Researcher: The target is the putative bacterial mRNA interferase YoeB: MMYSLEFTSSAIEDLKWLKKTDQNAYKKVQKLLLELIEHPTTGTGKPELKKYNLSGLYSRRITQKHRLVYQINGETVNVLVLSAAGHYDDK

The starting nanobody, numbered sequentially along its chain, is: QVQLVESGGGMVQPGGSLRLSCAASGFTFSDYYMAWVRRAPGKGPEWVSTIFEVLDMIYYADSVKGRFTISRDNAKNTLYLQMNSLKPEDTALYYCARARGIFPPDPISGLDYWGQGTQVTVSS

Folding the sequences together gives this model.
């Protein structure tokens, strides 16, 4: 089953920023996004289902500094990417 | 208001080449992935190619891979499709379309704005 990907404005800004400033993270996030299309809950970057106020969201490690945070809707077969830079759940 | 205007279609012999252009306005072009879709006579829409420049991700339908090249020029807000080694089966109305997602196996369902199309006819 293949998922569609959608991006929030914040996620797009993060991706543009990584492309300009952190090429290693940018290449890693490209690989992770391809995995999300085919298997959004498994793969590289230690996919993790978040809890608390982020319940229902997944994260994957891009690099030490950056996490990919996304939401899976199995009914619409869609992944919404919320963030691609920093740690989304920073306090 | 979103506008997509295709041009560059025409008649060409098999084996020939054409370059399609799509002028985009009314949105931040670089934020969206763009697609080419074609509609052959009597058939439904067929996805051809998608480009998402933010991620440098480019995809092609198997039927055109190796022959067609999608590209874009963000300074001119223009999407291109270079079509080489054209076949009669490529005859169709070609649409430029904007999307917010990558939709294999059905990338057409995520296309939210379409141009009017430009006709490509490949015949001997």
């Amino acid at each position: 089953m293949m998922y569609s990907l959608e991006f929030t404005s914040s996620a797009i800004e993060d991706l543009k920023w990584l492309k300009k400033t952190d090429q290693n993270a940018y290449k890693k996030v490209q690989k992770l996004l391809l995995e999300l299309i085919e298997h959004p809950t498994t793969g590289t970057g230690k996919p993790e289902l978040k809890k608390y106020n982020l319940s229902g969201l997944y994260s994957r490690r891009i690099t030490q500094k950056h996490r990919l945070v996304y939401q899976i809707n199995g009914e619409t077969v869609n992944v919404l990417v919320l963030s691609a830079a920093g740690h989304y759940d920073d306090k | 208001q979103v506008q997509l205007v295709e041009s560059g279609g025409g008649m060409v012999q098999p084996g020939g080449s054409l370059r399609l252009s799509c002028a985009a306005s009314g949105f931040t072009f670089s934020d969206y992935y763009m697609a080419w879709v074609r509609r052959a006579p009597g058939k439904g829409p067929e996805w051809v190619s998608t480009i998402f420049e933010v991620l440098d991700m480019i995809y092609y339908a198997d039927s055109v891979k190796g022959r067609f090249t999608i590209s874009r020029d963000n300074a001119k807000n223009t999407l291109y499709l270079q079509m080489n080694s054209l076949k009669p089966e490529d005859t169709a109305l070609y649409y430029c379309a904007r999307a917010r997602g990558i939709f294999p196996p059905d990338p057409i369902s995520g296309l939210d704005y379409w141009g009017q199309g430009t006709q490509v006819t490949v015949s001997s």

Modeller: All structures and binding outcomes here are computed predictions, not laboratory measurements.

Researcher: What does Pro104→Phe in the binder's CDR3 do?

Modeller: It gives a predicted gain. Proline rests against target Met2; phenylalanine keeps that contact, reaches target Ile37 and adds a backbone hydrogen bond to target Ser4. The larger ring probably covers this hydrophobic patch better. This variant becomes the template.

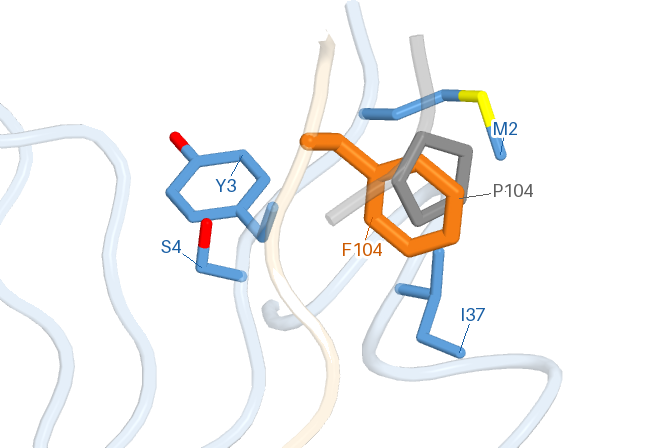
Pro104→Phe, with the old side chain gray, the new one orange, and target Met2, Tyr3, Ser4 and Ile37 blue. Dashes in these pictures mark polar contacts in a single prediction; the discussion ignores those that don't recur across predictions.

Researcher: And Leu55→Tyr in CDR2 with Arg100→Ser in CDR3?

Modeller: That is a large predicted loss. In the template, Leu55 nestles among target Phe7, Leu15 and Leu33, while Arg100 hydrogen-bonds to target Phe7 and Ser9. Tyrosine may crowd the leucine's site, but the variant has no reliable modelled position, and neither replacement can be blamed alone.

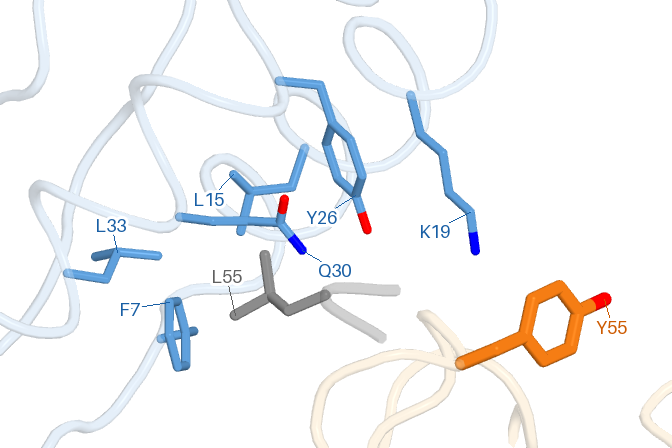
Leu55→Tyr laid onto the template's pose, near target Phe7, Leu15 and Leu33.

Researcher: How does Phe104→Val compare with the template?

Modeller: It is predicted to bind more weakly. Valine retains target Met2 and Ser4 but appears too short to reach Ile37. Elsewhere, binder Tyr33 and Leu55 lose their packing against target Phe7.

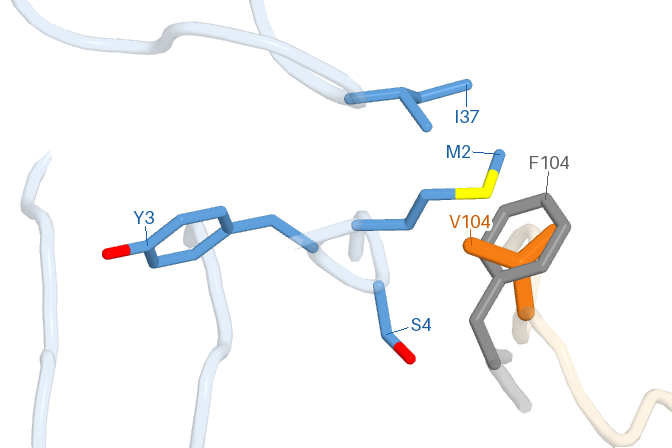
Phe104→Val beside target Met2, Ser4 and Ile37.

Researcher: What about Phe104→Ile?

Modeller: Again a predicted loss. The backbone hydrogen bond to target Ser4 survives, but packing against Met2 and Ile37 goes, as does binder Tyr33's contact with target Phe7. Hydrophobicity alone seems insufficient here, and Phe104 stays.

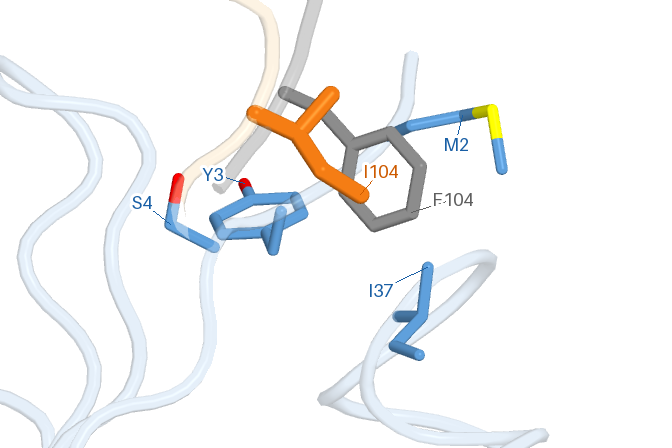
Phe104→Ile beside target Met2, Ser4 and Ile37.

Researcher: What happens with Asp31→Lys in CDR1 plus Leu55→Thr?

Modeller: Predicted binding is much weaker. Asp31 forms a salt bridge with target Lys16 in the template, so lysine would bring like charges together. Threonine would offer Leu55's hydrophobic site a smaller, more polar group. Both explanations are tentative, since the variant cannot be placed with confidence.

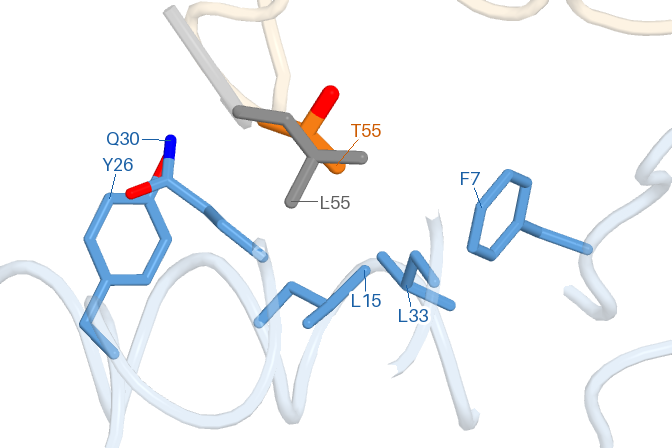
Leu55→Thr with target Phe7, Leu15 and Leu33.

Researcher: And Phe52→Leu in CDR2 together with Ile102→Leu in CDR3?

Modeller: The pair brings a predicted loss. Phe52 lies against target Phe7 and Ile12, whereas Leu52 only grazes Phe7. Leu102 preserves the main-chain hydrogen bond with target Leu5, but the one between binder Arg100 and target Phe7 disappears. Reduced packing at 52 is a plausible cause, though it is not isolated.

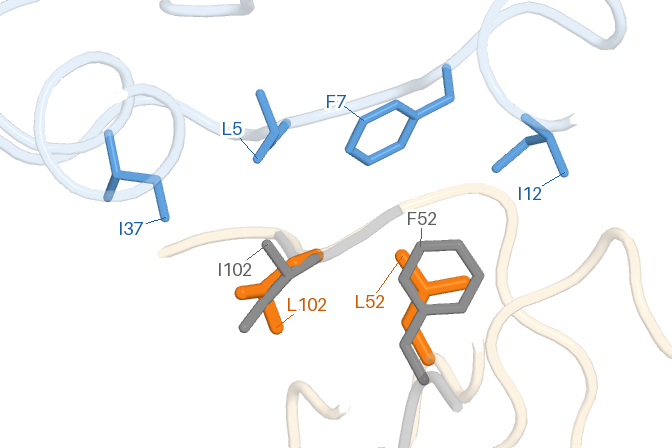
Phe52→Leu and Ile102→Leu with target Leu5, Phe7, Ile12 and Ile37.

Researcher: How does Asp31→Ile fare?

Modeller: It is predicted to bind more weakly. Isoleucine touches target Ile12 and Lys16 but cannot form aspartate's salt bridge. Binder Leu55 gains a backbone hydrogen bond to target Tyr26, while binder Asp56 loses its bond to that residue and Arg100 loses its bonds to target Phe7 and Ser9. Packing seems a poor substitute for the charge pair.

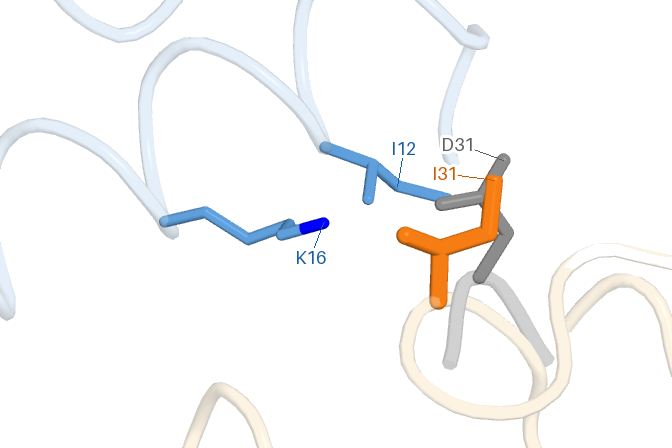
Asp31→Ile beside target Ile12 and Lys16.

Researcher: What of Glu53→Asp in CDR2 with Phe104→Tyr?

Modeller: This variant is predicted to bind more tightly, and both replacements enter the template. Asp53 keeps the backbone hydrogen bond to target Lys19, and Tyr104 keeps the contacts with target Met2, Ile37 and Ser4. These unchanged contacts explain neither the gain nor which replacement supplies it.

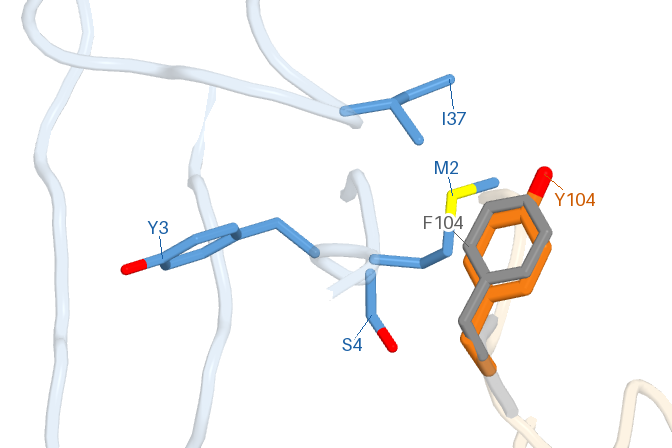
Phe104→Tyr beside target Met2, Ser4 and Ile37.

Researcher: On that template, what do Asp31→Ser and, in CDR3, Gly101→Lys do?

Modeller: They cause a large predicted loss. Serine gives up the salt bridge to target Lys16 and hardly reaches Ile12. Gly101 only skims the target's Leu5 to Phe7 strand; lysine packs against Glu6 there, but binder Arg100 and Ile102 lose their main-chain bonds to the strand, and Arg100 also releases target Ser9. A side chain at 101 may disturb this pairing, though its effect cannot be separated from serine's.

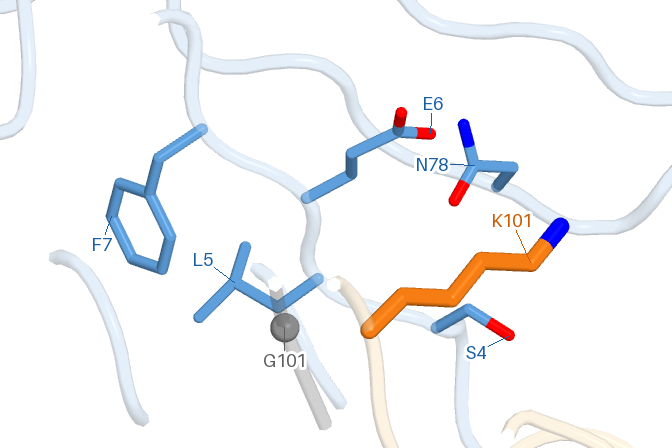
Gly101→Lys alongside target Leu5, Glu6 and Phe7.

Researcher: And Phe52→Ile by itself?

Modeller: Binding is predicted to be far weaker. The ring's contact with target Ile12 goes, isoleucine finds no lasting partner, and binder Asp31 also slips off Ile12. New contacts, from binder Leu55 and Asp56 to target Tyr26 and from binder Met57 to target Leu34, do not compensate. The site probably suits a broad, flat side chain better than a branched one.

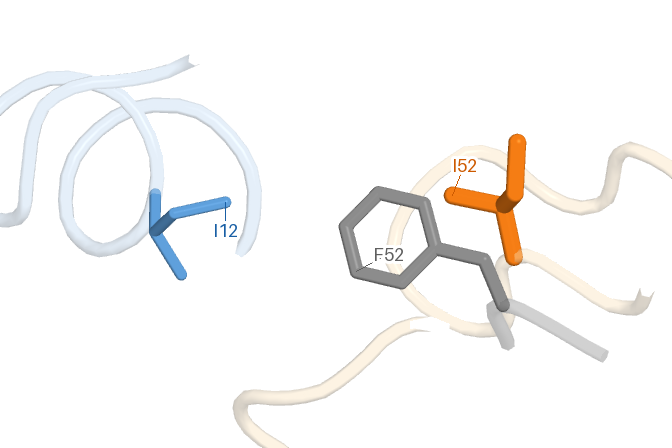
Phe52→Ile beside target Ile12.

Researcher: What about Val54→Ile with Leu55→Tyr, both in CDR2?

Modeller: The predicted loss is large, with no dependable pose to inspect. In the template, Val54 sits against target Leu15 and Lys16, next to Leu55's site, so added bulk may overfill this region. Both variants carrying Tyr55 fare badly, but each has a second replacement.

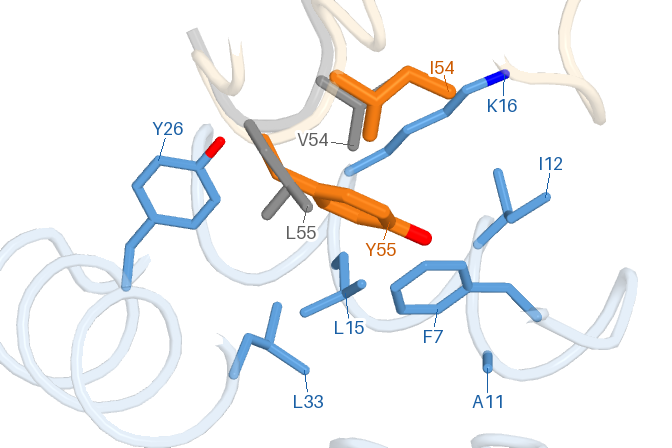
Val54→Ile and Leu55→Tyr with target Phe7, Leu15, Lys16 and Leu33.

Researcher: How do Phe52→His and Asp53→Glu fare together?

Modeller: They are predicted to bind much more weakly. Glu53 keeps the backbone bond to target Lys19, but histidine scarcely meets target Ile12, where phenylalanine packs, and binder Arg100 loses its main-chain bond with target Phe7. A smaller, more polar ring may suit this surface poorly, although Glu53 could contribute.

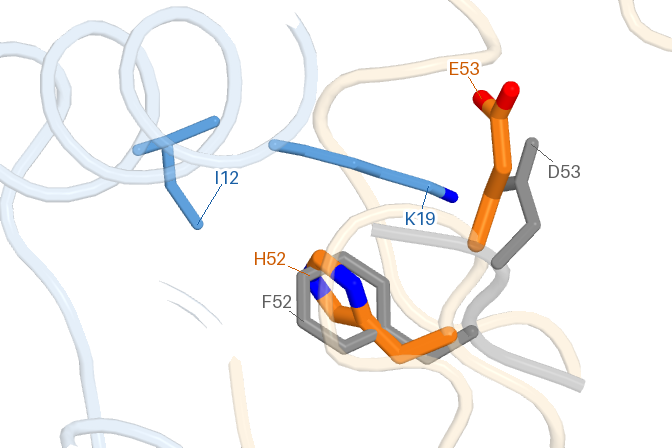
Phe52→His and Asp53→Glu with target Ile12 and Lys19.

Researcher: What does Tyr104→Asp do?

Modeller: It produces a large predicted loss. Tyrosine's contacts with target Met2, Ile37 and Ser4 shrink to a brush with Met2. Binder Arg100 also loses its bonds to target Phe7 and Ser9, and binder Phe103 leaves target Glu6. A short, charged group on a hydrophobic patch likely unsettles much of CDR3.

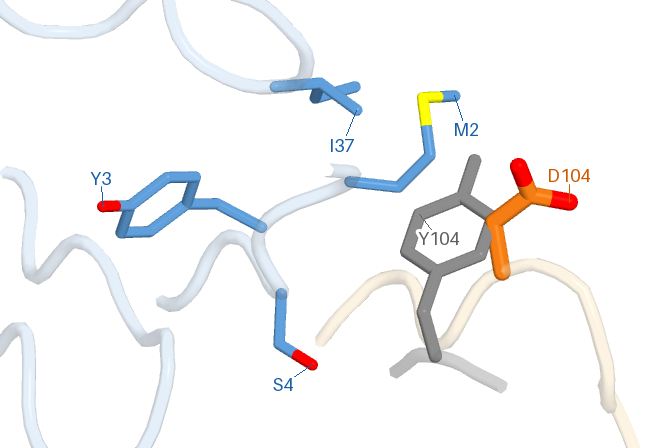
Tyr104→Asp beside target Met2, Ser4 and Ile37.

Researcher: And Asp53→Thr with Phe103→Leu in CDR3?

Modeller: Much weaker binding is predicted. The template's Asp53 has a backbone bond to target Lys19, and Phe103 lies across target Ser4 and Glu6. Losing the charge near a lysine or the ring over the strand could matter, but the variant's placement is too uncertain to tell.

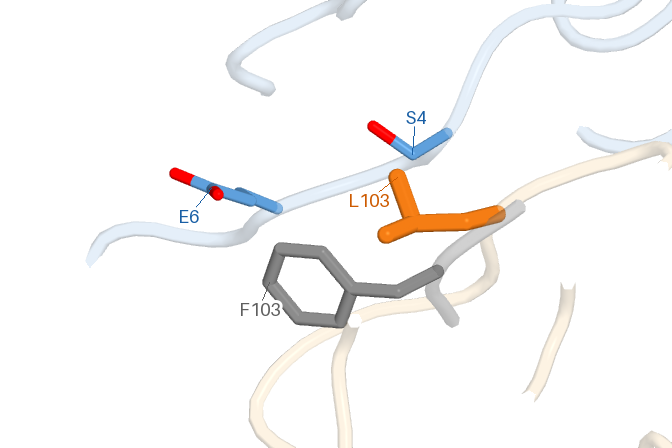
Phe103→Leu with target Ser4 and Glu6.

Researcher: What about Asp31→Trp?

Modeller: That is a predicted loss. Tryptophan spreads over target Ser9, Ile12 and Glu13 and hydrogen-bonds to Glu13, but forfeits the salt bridge to Lys16. As with isoleucine, added packing does not appear to repay the missing charge.

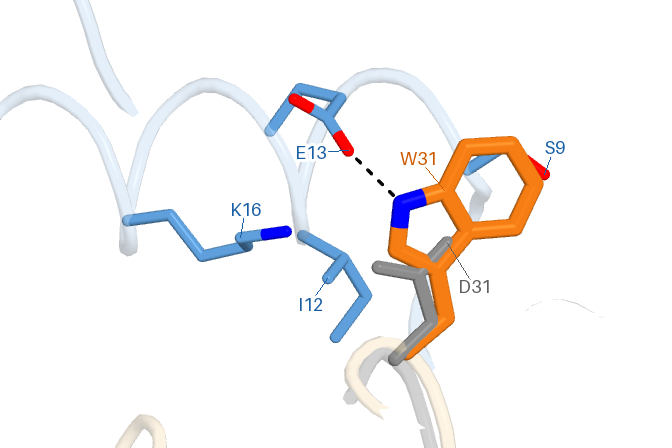
Asp31→Trp beside target Ser9, Ile12, Glu13 and Lys16.

Researcher: How does Tyr33→Met in CDR1 compare?

Modeller: It is predicted to bind more tightly and becomes the template. Tyrosine leans on target Phe7, while methionine makes no persistent target contact, so the contacts at this position do not explain the gain.

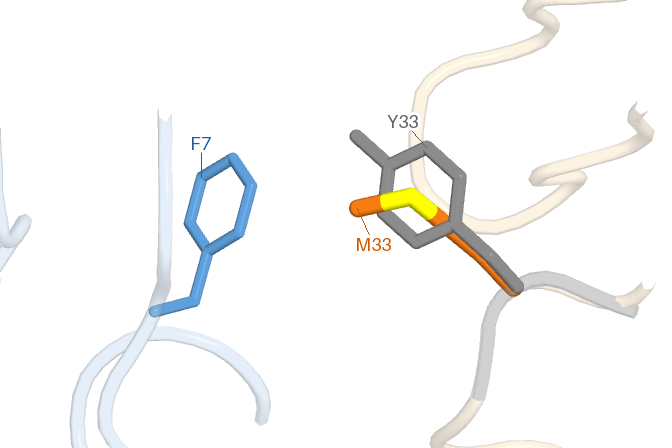
Tyr33→Met beside target Phe7.

Researcher: And Met33→Phe?

Modeller: It brings a predicted gain and is kept. Position 33 packs against target Phe7 again, while binder Phe52 gives up a contact with that residue. Since both methionine and phenylalanine outrank tyrosine, the hydroxyl may be unfavorable here, with the ring itself still useful.

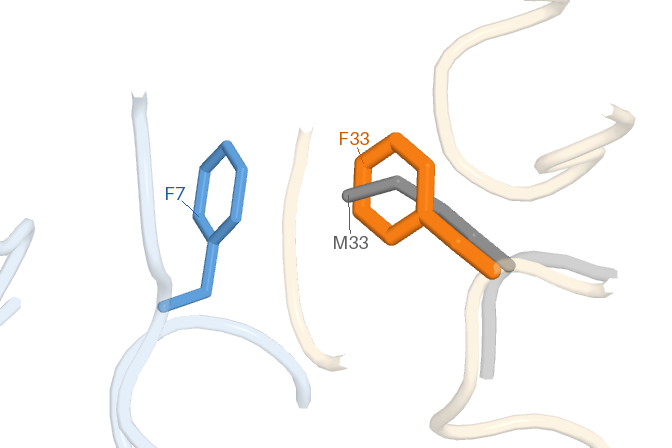
Met33→Phe beside target Phe7.

Researcher: Which design is best overall?

Modeller: The one carrying Tyr33→Phe, Glu53→Asp and Pro104→Tyr. It has a confidently modelled interface and is predicted to bind much more tightly than the start: QVQLVESGGGMVQPGGSLRLSCAASGFTFSDYFMAWVRRAPGKGPEWVSTIFDVLDMIYYADSVKGRFTISRDNAKNTLYLQMNSLKPEDTALYYCARARGIFYPDPISGLDYWGQGTQVTVSS

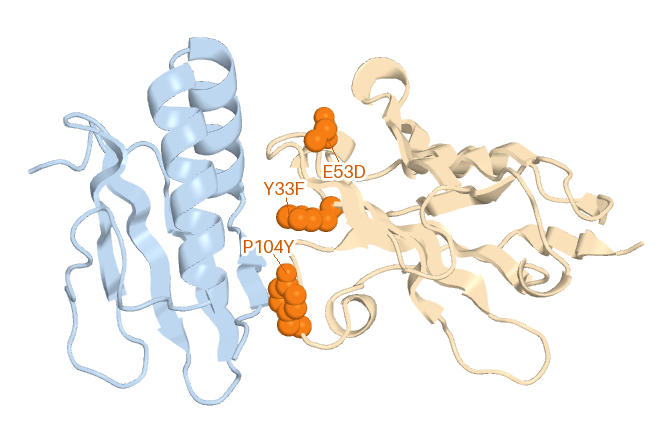
The whole final complex, with the target pale blue, the binder pale orange and the side chains that differ from the start as orange spheres.

Researcher: So what does this target want from a binder?

Modeller: The predictions favor aromatic rings at three binder positions: Phe33 against target Phe7, Phe52 against target Ile12, and tyrosine or phenylalanine at 104 spanning target Met2 and Ile37. They also favor an acidic Asp31 opposite target Lys16. Binder Asp56 pairs similarly with target Lys19, though no variant tests it.

The best design keeps compact, aliphatic Val54 and Leu55 around target Leu15, and Asp53 near target Lys19. Its CDR3 pairs with the target strand through the backbones of Arg100 and Ile102, with Gly101 between them and Phe103's ring alongside. Evidence for these positions comes only from paired replacements.

The predictions argue against removing the charge at 31, putting aliphatic residues or histidine at 52, and using branched or acidic residues at 104. Less certainly, they disfavor bulky or polar groups at 55 and a long side chain at 101.